# A minibinder against a RimJ/RimL N-acetyltransferase

The surface this binder covers spans a short stretch of helix, an adjoining loop and several strands, and it mixes aromatic, small and charged side chains. It belongs to a protein N-acetyltransferase of the RimJ/RimL family from Microbacteriaceae. The binder is a helical protein of 92 residues.

Target sequence: MAYPLITERLSIAPLAGADAAAFARYRQEPGVALYQSWSADFSEAAALSIVAGQPAGDLPGPGQWLQLGVHFRNGGRLLGDVAVHRLSEQPDTFELGVTFAGEHQGRGYATESMLALLGFLFDVHGAHRVLAHCDARNGAVAAVLRKAGLQQESRQVEADWFKGEWTTLDTYALLGREWPRGAARG

Starting binder: SSWLRQLVLGGPASLEERRQAQRVREQLAARVRAEAPSLTPEEAREVVRSARRKLWDEEDGRELLLRLMAEDDAEGVIAAIEERARILIFPP

This is the structural model for those sequences.
Amino acid sequence: MAYPLITERLSIAPLAGADAAAFARYRQEPGVALYQSWSADFSEAAALSIVAGQPAGDLPGPGQWLQLGVHFRNGGRLLGDVAVHRLSEQPDTFELGVTFAGEHQGRGYATESMLALLGFLFDVHGAHRVLAHCDARNGAVAAVLRKAGLQQESRQVEADWFKGEWTTLDTYALLGREWPRGAARG
Amino acid sequence: SSWLRQLVLGGPASLEERRQAQRVREQLAARVRAEAPSLTPEEAREVVRSARRKLWDEEDGRELLLRLMAEDDAEGVIAAIEERARILIFPP
Repeated sequence: MAYPLITERLSIAPLAGADAAAFARYRQEPGVALYQSWSADFSEAAALSIVAGQPAGDLPGPGQWLQLGVHFRNGGRLLGDVAVHRLSEQPDTFELGVTFAGEHQGRGYATESMLALLGFLFDVHGAHRVLAHCDARNGAVAAVLRKAGLQQESRQVEADWFKGEWTTLDTYALLGREWPRGAARG
Repeated sequence: SSWLRQLVLGGPASLEERRQAQRVREQLAARVRAEAPSLTPEEAREVVRSARRKLWDEEDGRELLLRLMAEDDAEGVIAAIEERARILIFPP
């Protein structure tokens, strides 16, 4: 079994039922929900449904999402999550999401998690391309993506009607041939 | 479909799936405003959010939504939310 992915400080594995309360709790933080697809009324019951519906295996199937929980390596506390979506219309292409509890932001955990996941996708599974979308105002996520080596490919000015306003959408990506072999190990 | 699960649960979604769910939420809000013209656009969005939440929080509503999602019955999900929204606008 490939999970957990172990880093210097973190353990990354599919989100489990025991994580549901903490997962729901940080998703309810308004600052965490601000640019994300959920709202602050996200419930623990909804978290449990997401966990129960997750695909088995190392990677999601085409069109599916896999939610990975991020814990301290030696502690049980859930810090945040990274999500992986396998595109259905393009081979070996994945979309990522990243979300951390407010108290665990600004400590390099998101970048550390992203690098581990990229190593898993590129070095182990031979992914062709990885991408992420973010609101252009979401500087924190943009910084994580850039530190992980993704490059901005587009800016779609006021092209995304999201949560009651026109928003600007940035797309970041990285190709397998651009990924330095073994970069996740440091 | 994943956009239907995003509409109901707020789970992870691709850009296309998120956009589809958002279009449906805006359509529902527009229908709410058509029936209750005194509501602002934001108030109508809140009615839609509340309708979805109340359905999910009630055992019968949750069972209905889970069944409709399992059948990929988007029209059924939309109708259930819309019916609940009418109850919030025009309580008995």

All structures and changes in binding described here come from computation, and none has been measured. Every mutation is in the binder, and each mutant is built on and compared with the running best, initially the starting design.

## Helices 1 and 2

The first mutant is Gln6Trp. In helix 1 of the binder, Gln6 rests against target Ser37 and hydrogen-bonds to its backbone. What Gln6Trp does, in the prediction, is reduce binding. The mutant has no reliable placement on the target. A rigid indole probably cannot reproduce the hydrogen bond that glutamine's slender, flexible side chain makes.

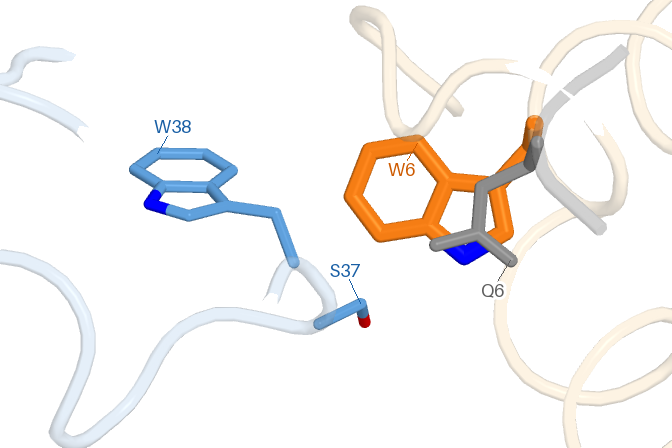
Gln6Trp beside target Ser37 and Trp38, with the old side chain in gray, the new one in orange and the target's residues in blue. Here and below, any dashes link polar atoms that lie close in one sampled model; the text follows the consensus of the predictions, so the two can differ.

Leu15Pro/Arg18Val/Arg45Val changes helices 2 and 3. Leu15 lies against target His133 and Leu169, Arg18 touches target Ser37 and Phe162 and forms a salt bridge with Asp160, and Arg45 grazes target Trp161 and Gly164. Predicted binding worsens. No dependable complex emerges. Proline may distort helix 2 and valine cannot keep the salt bridge, but their effects cannot be separated.

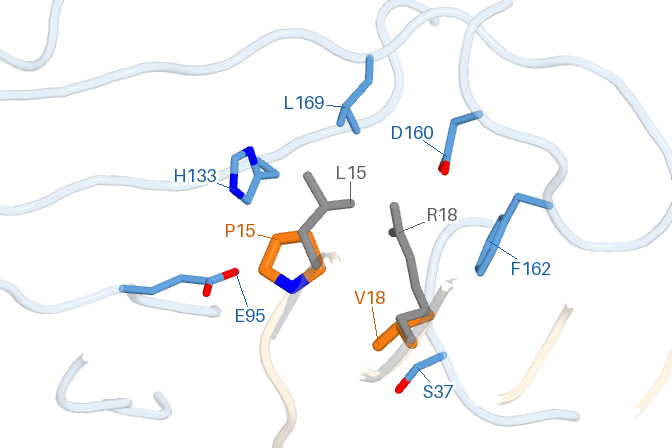
Leu15Pro and Arg18Val, overlaid on the earlier design's pose, with target Ser37, His133, Asp160, Phe162 and Leu169.

Gln6Ala/Leu15Val/Glu46Ala shortens the side chains that meet target Ser37 and the His133/Leu169 pair, along with Glu46, a helix 3 residue with no stable contact. The computed result is a regression from the running best. Its binding position is uncertain, and trimming two contacting side chains at once may leave too little to hold it.

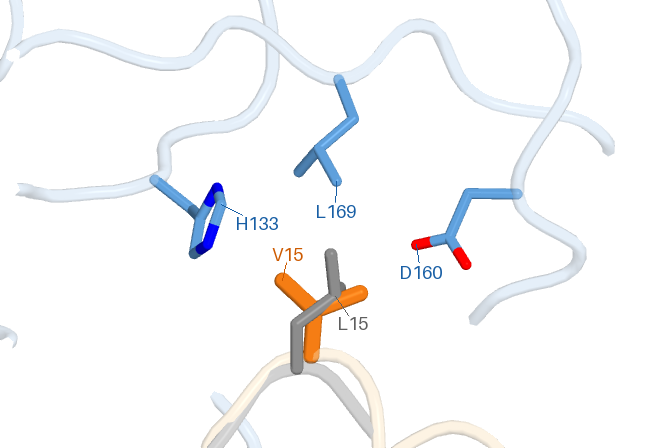
Leu15Val near target His133, Asp160 and Leu169.

Leu15Val/Val24Ala/Arg45Glu again shortens the leucine lying on target His133 and Leu169. Val24, in helix 2, has no lasting contact, and Arg45 only brushes the target. These mutations are predicted to leave binding about as it was, and they are not kept. Val15 still reaches both target residues, while Ala24 and Glu45 make no consistent contact. Elsewhere, binder Gly10 loses its hydrogen bond to target Arg27, and binder Glu26 stops packing against target Trp161. A smaller hydrophobic residue thus seems tolerable at position 15, at least in this combination.

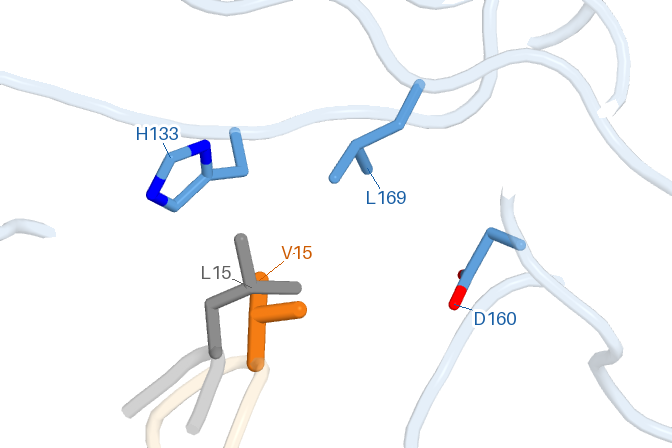
Leu15Val with target His133, Asp160 and Leu169 around it.

Gln6Ala alone tests the side chain that hydrogen-bonds to the backbone of target Ser37. Binding is predicted to worsen. The complex cannot be modelled with confidence. Since both a larger and a smaller replacement fare poorly, glutamine's reach and polar amide probably matter here. This mutation could also account for the earlier triple mutant that contained it.

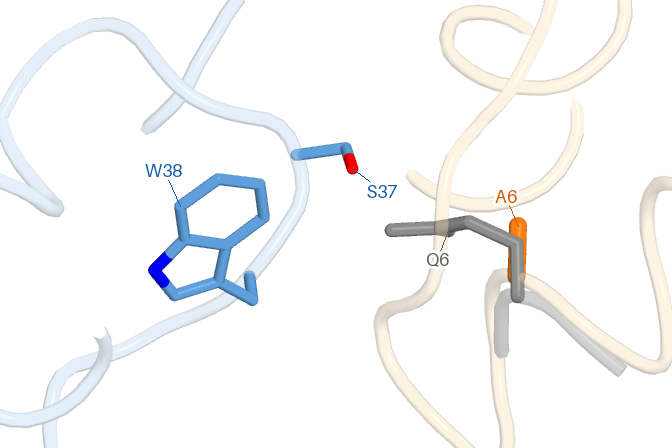
Gln6Ala next to target Ser37 and Trp38.

## Helix 3 and the first loop

Arg53Ile replaces a helix 3 arginine that lies against target Asp41. The prediction is a step back from the running best. No trustworthy pose remains. A long, positive side chain plausibly suits this acidic spot better than a short, branched hydrocarbon, even without a salt bridge.

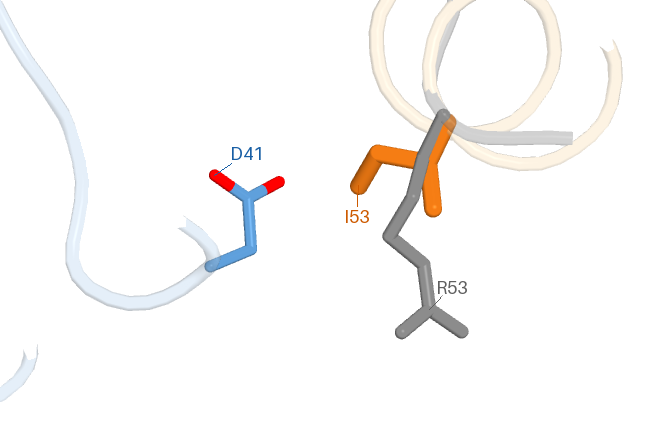
Arg53Ile beside target Asp41.

In Gly11Leu/Leu15Ile/Arg19Leu, the first mutation falls in the loop between binder helices 1 and 2, where the backbone of Gly11 hydrogen-bonds to target Ser37. Leu15 covers target His133 and Leu169, and Arg19, in helix 2, forms a salt bridge with target Asp160. The expected effect is to reduce binding. The binder's placement is unresolved. Leucine may crowd the loop, and it cannot pair with aspartate at position 19, though neither cause is isolated.

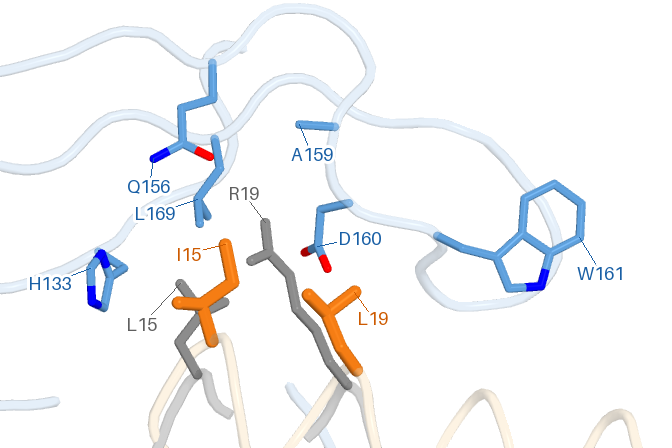
Leu15Ile and Arg19Leu among target His133, Gln156, Asp160, Trp161 and Leu169.

Gly11Val/Ala13Ile/Trp56Tyr alters the same glycine by target Ser37, plus loop residue Ala13, which skims target Trp65 and Glu95. Trp56, in helix 3, spreads over target Ala45, Ala46 and Ser49. Modelled binding worsens. There is no convincing bound arrangement to inspect. Two β-branched residues could restrict the loop's backbone, although the tyrosine may also contribute.

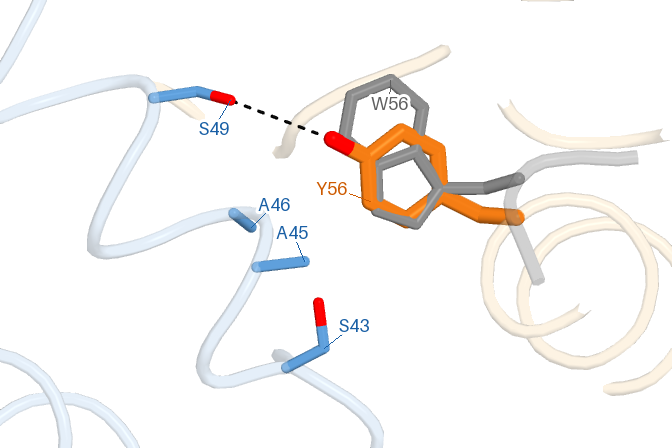
Trp56Tyr facing target Ser43, Ala45, Ala46 and Ser49.

Gly11Ala adds just a methyl group to the residue whose backbone bonds to target Ser37. The computed result is an improvement, and this mutant becomes the running best. Ala11 contacts target Ile50 in place of the old backbone bond, and binder Gln6 gains a further hydrogen bond to target Ser37. The methyl probably finds a small hydrophobic space while steadying the loop. Leucine and valine may be too large for that space, but both were tested alongside other mutations.

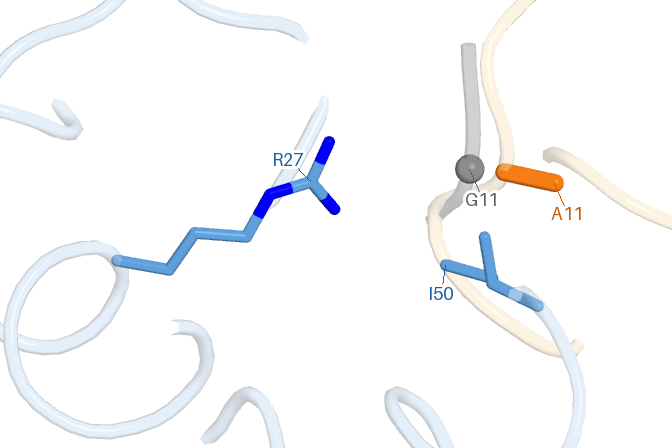
Gly11Ala near target Arg27 and Ile50.

## The Trp65 patch and the target's helix

With Ala11 in place, the next mutant is Leu9Val/Pro12Phe/Glu17Phe. Leu9, in helix 1, touches target Ala46 and Ser49. Loop residue Pro12 sits on target Trp65, which Glu17 of helix 2 only brushes. What these mutations do, by prediction, is sharply reduce binding. The mutant lacks a credible pose. Valine may fall short of the target's helix, or two phenyl rings may crowd the area around Trp65.

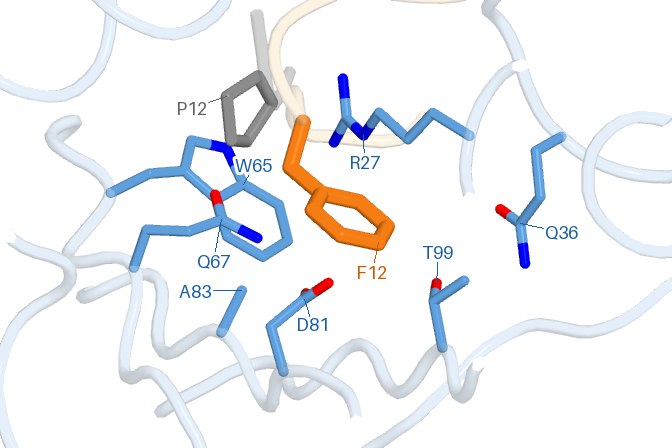
Pro12Phe with target Arg27, Trp65, Gln67 and Ala83.

Pro12Leu/Ala36Arg/Arg62Met replaces the proline on target Trp65, a loop alanine with no regular contact, and a helix 4 arginine that grazes target Ala45. Predicted binding worsens greatly. No bound position is well supported, and the old contacts do not show which mutation is responsible.

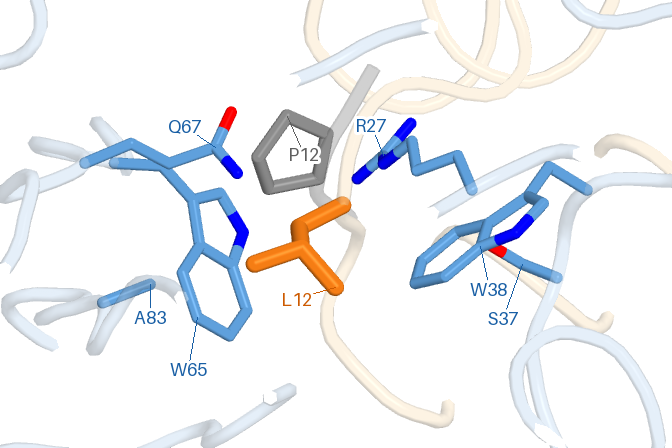
Pro12Leu with target Arg27, Ser37, Trp65 and Gln67.

Arg62Met on its own removes the positive charge at that glancing contact with target Ala45. The computation shows a regression from the running best. The docking is again uncertain, which so light a contact does not readily explain.

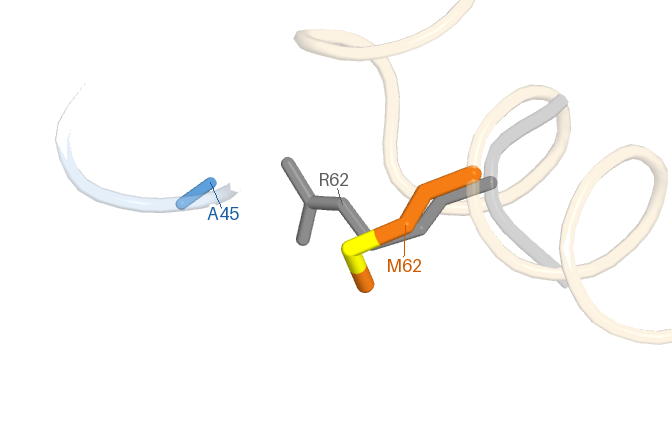
Arg62Met beside target Ala45.

Leu15Val/Arg18Tyr/Arg45Ser revisits Leu15, on target His133 and Leu169, and Arg18, which touches target Ser37 and Phe162 and pairs with Asp160. Arg45 now skims only target Gly164. The predicted effect is to reduce binding by a large margin. The model settles on no clear complex. Because Val15 was tolerated once, suspicion falls on losing the charge of Arg18, though no single mutant confirms it.

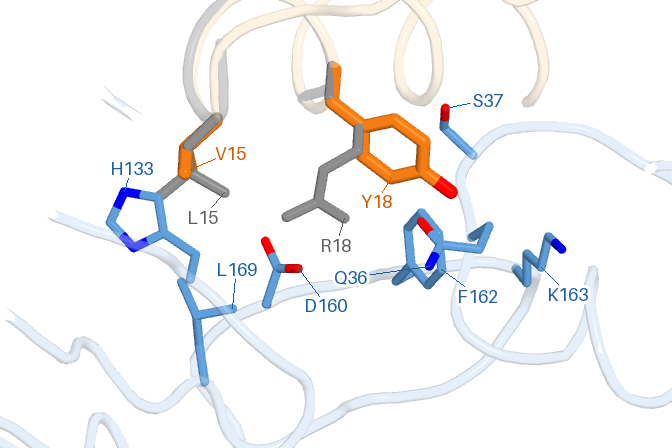
Leu15Val and Arg18Tyr, superimposed on the earlier design's pose, with target Ser37, His133, Asp160, Phe162 and Leu169.

Pro12Leu/Trp56Val/Arg62Met changes the proline on target Trp65, the tryptophan over target Ala45, Ala46 and Ser49, and the arginine at the edge of Ala45. Predicted binding improves greatly, and all three mutations enter the running best. Leu12 lies against target Trp65 and Gln67, Val56 against Ala46, and Met62 against Ala45. Binder Leu9 also gains target Ile50, and binder Arg53 gains target Ser43.

Removing the bulky tryptophan may let the binder sit closer to the target's helix, with methionine taking over at Ala45. That would explain why Met62 fared poorly in both mutants that kept Trp56. Still, Trp56Val is never tested alone, so the credit belongs to the combination.

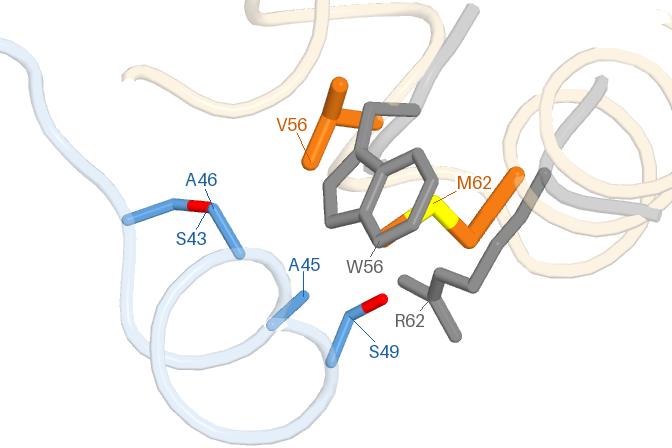
Trp56Val and Arg62Met facing target Ser43, Ala45, Ala46 and Ser49.

## Around the first loop and the rim

Leu9Ile/Ala13Ile/Glu26His is built on this new background. Leu9 contacts target Ala46, Ser49 and Ile50, Ala13 lightly touches target Trp65, and Glu26, in helix 2, both rests on and hydrogen-bonds to target Trp161. The prediction is a large regression from the running best. No reliable pose is found. Isoleucine branches closer to the backbone than leucine and may fit less well, while histidine may miss the bond to Trp161.

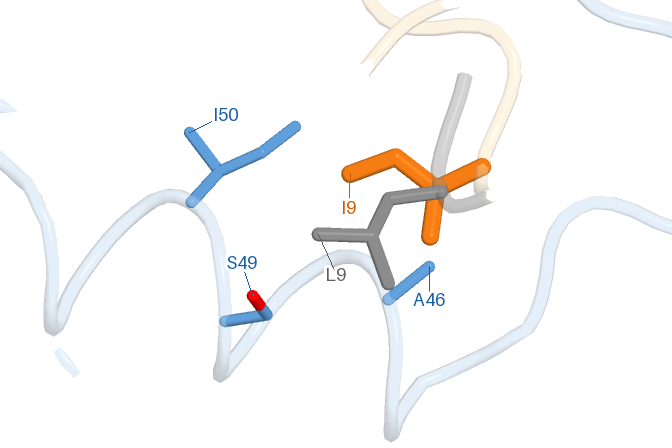
Leu9Ile against target Ala46, Ser49 and Ile50.

Gly10Ala/Ala13Met/Glu26Thr changes the loop glycine whose backbone hydrogen-bonds to target Arg27, together with the residues beside target Trp65 and Trp161. These mutations are expected to reduce binding severely. The binder cannot be placed with any assurance. Position 10 may need glycine's backbone freedom. However, this mutant and the previous one both enlarge Ala13 and replace Glu26, so either shared change could be the cause.

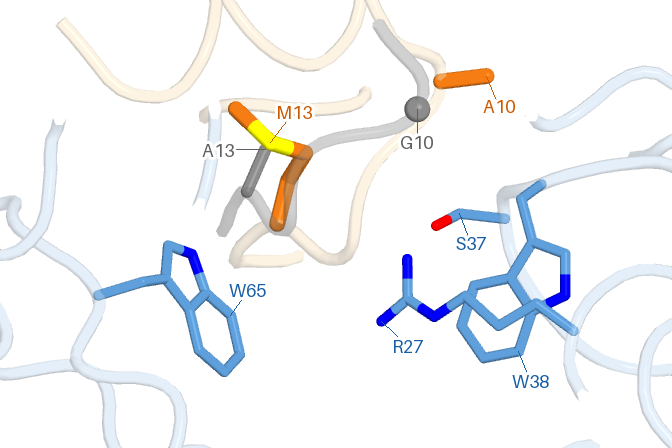
Gly10Ala and Ala13Met near target Arg27, Ser37, Trp38 and Trp65.

Glu58Ser alters the loop after helix 3, at a residue with no persistent target contact. Computed binding worsens greatly. The pose becomes uncertain, and the contacts offer no explanation. An effect on the binder's own shape or charge is possible.

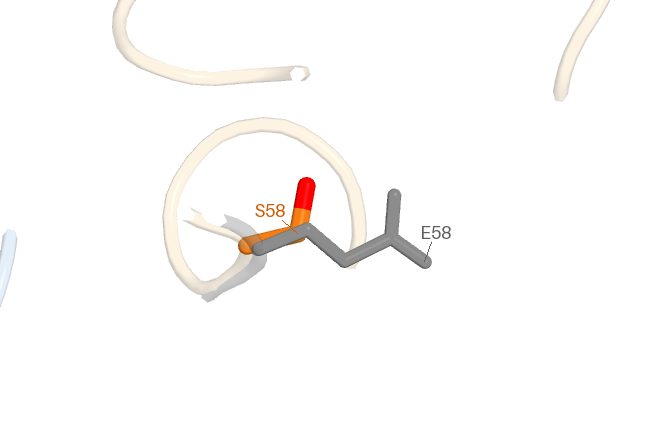
Glu58Ser, laid onto the earlier design's pose, with no target residue close enough to be drawn.

Gln6Ala is now tried where Gln6 rests on target Ser37 and hydrogen-bonds to both its backbone and its side chain. The predicted result is a regression from the running best. This time the complex can be modelled, and Ala6 holds no steady contact with the target. Binder Arg18 trades its salt bridge with target Glu95 for one with Asp160 and picks up Phe162. That shift apparently does not make up for losing the glutamine's hydrogen bonds.

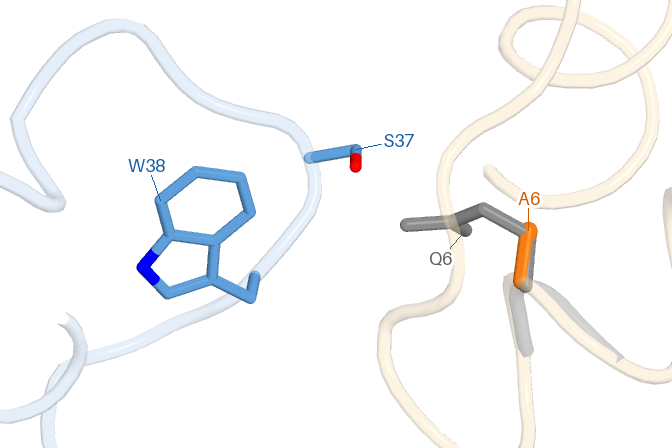
Gln6Ala alongside target Ser37 and Trp38.

## The whole interface

The best design overall carries Gly11Ala/Pro12Leu/Trp56Val/Arg62Met. It is predicted to bind far better than the starting design, with a confidently modelled interface.

Final binder: SSWLRQLVLGALASLEERRQAQRVREQLAARVRAEAPSLTPEEAREVVRSARRKLVDEEDGMELLLRLMAEDDAEGVIAAIEERARILIFPP

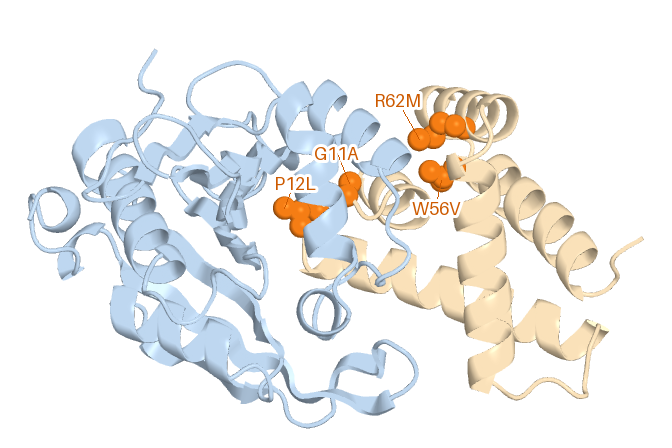
The whole final complex, with the target in pale blue, the binder in pale orange and the side chains that differ from the start as orange spheres.

The predictions favor small to medium hydrophobic side chains against the target's helix: binder Leu9 on Ala46, Ser49 and Ile50, Ala11 on Ile50, Val56 on Ala46, and Met62 on Ala45. On the target's strands, binder Leu12 covers Trp65 and Gln67, and Leu15 covers His133 and Leu169, where valine can be tolerated. Leu12, Val56 and Met62 are supported only as a set.

Around these, the predictions favor long polar side chains. The best evidence is for binder Gln6 at target Ser37, followed by Arg53 at target Asp41. In the final model, binder Arg18, Arg19 and Arg52 pair with target Glu95, Asp160 and Asp41, respectively. Binder Glu26 hydrogen-bonds to target Trp161, Asp57 to target Ser43, and the backbone of Gly10 to target Arg27.

The predictions argue against replacing binder Gln6, Arg53 or Glu58, even though Glu58 makes no steady contact, and against introducing Met62 alone. More tentatively, since the evidence comes from combined mutations, they favor keeping Leu9, Glu26 and the helix 2 arginines at positions 18 and 19, and avoiding anything larger than glycine at position 10 or alanine at positions 11 and 13.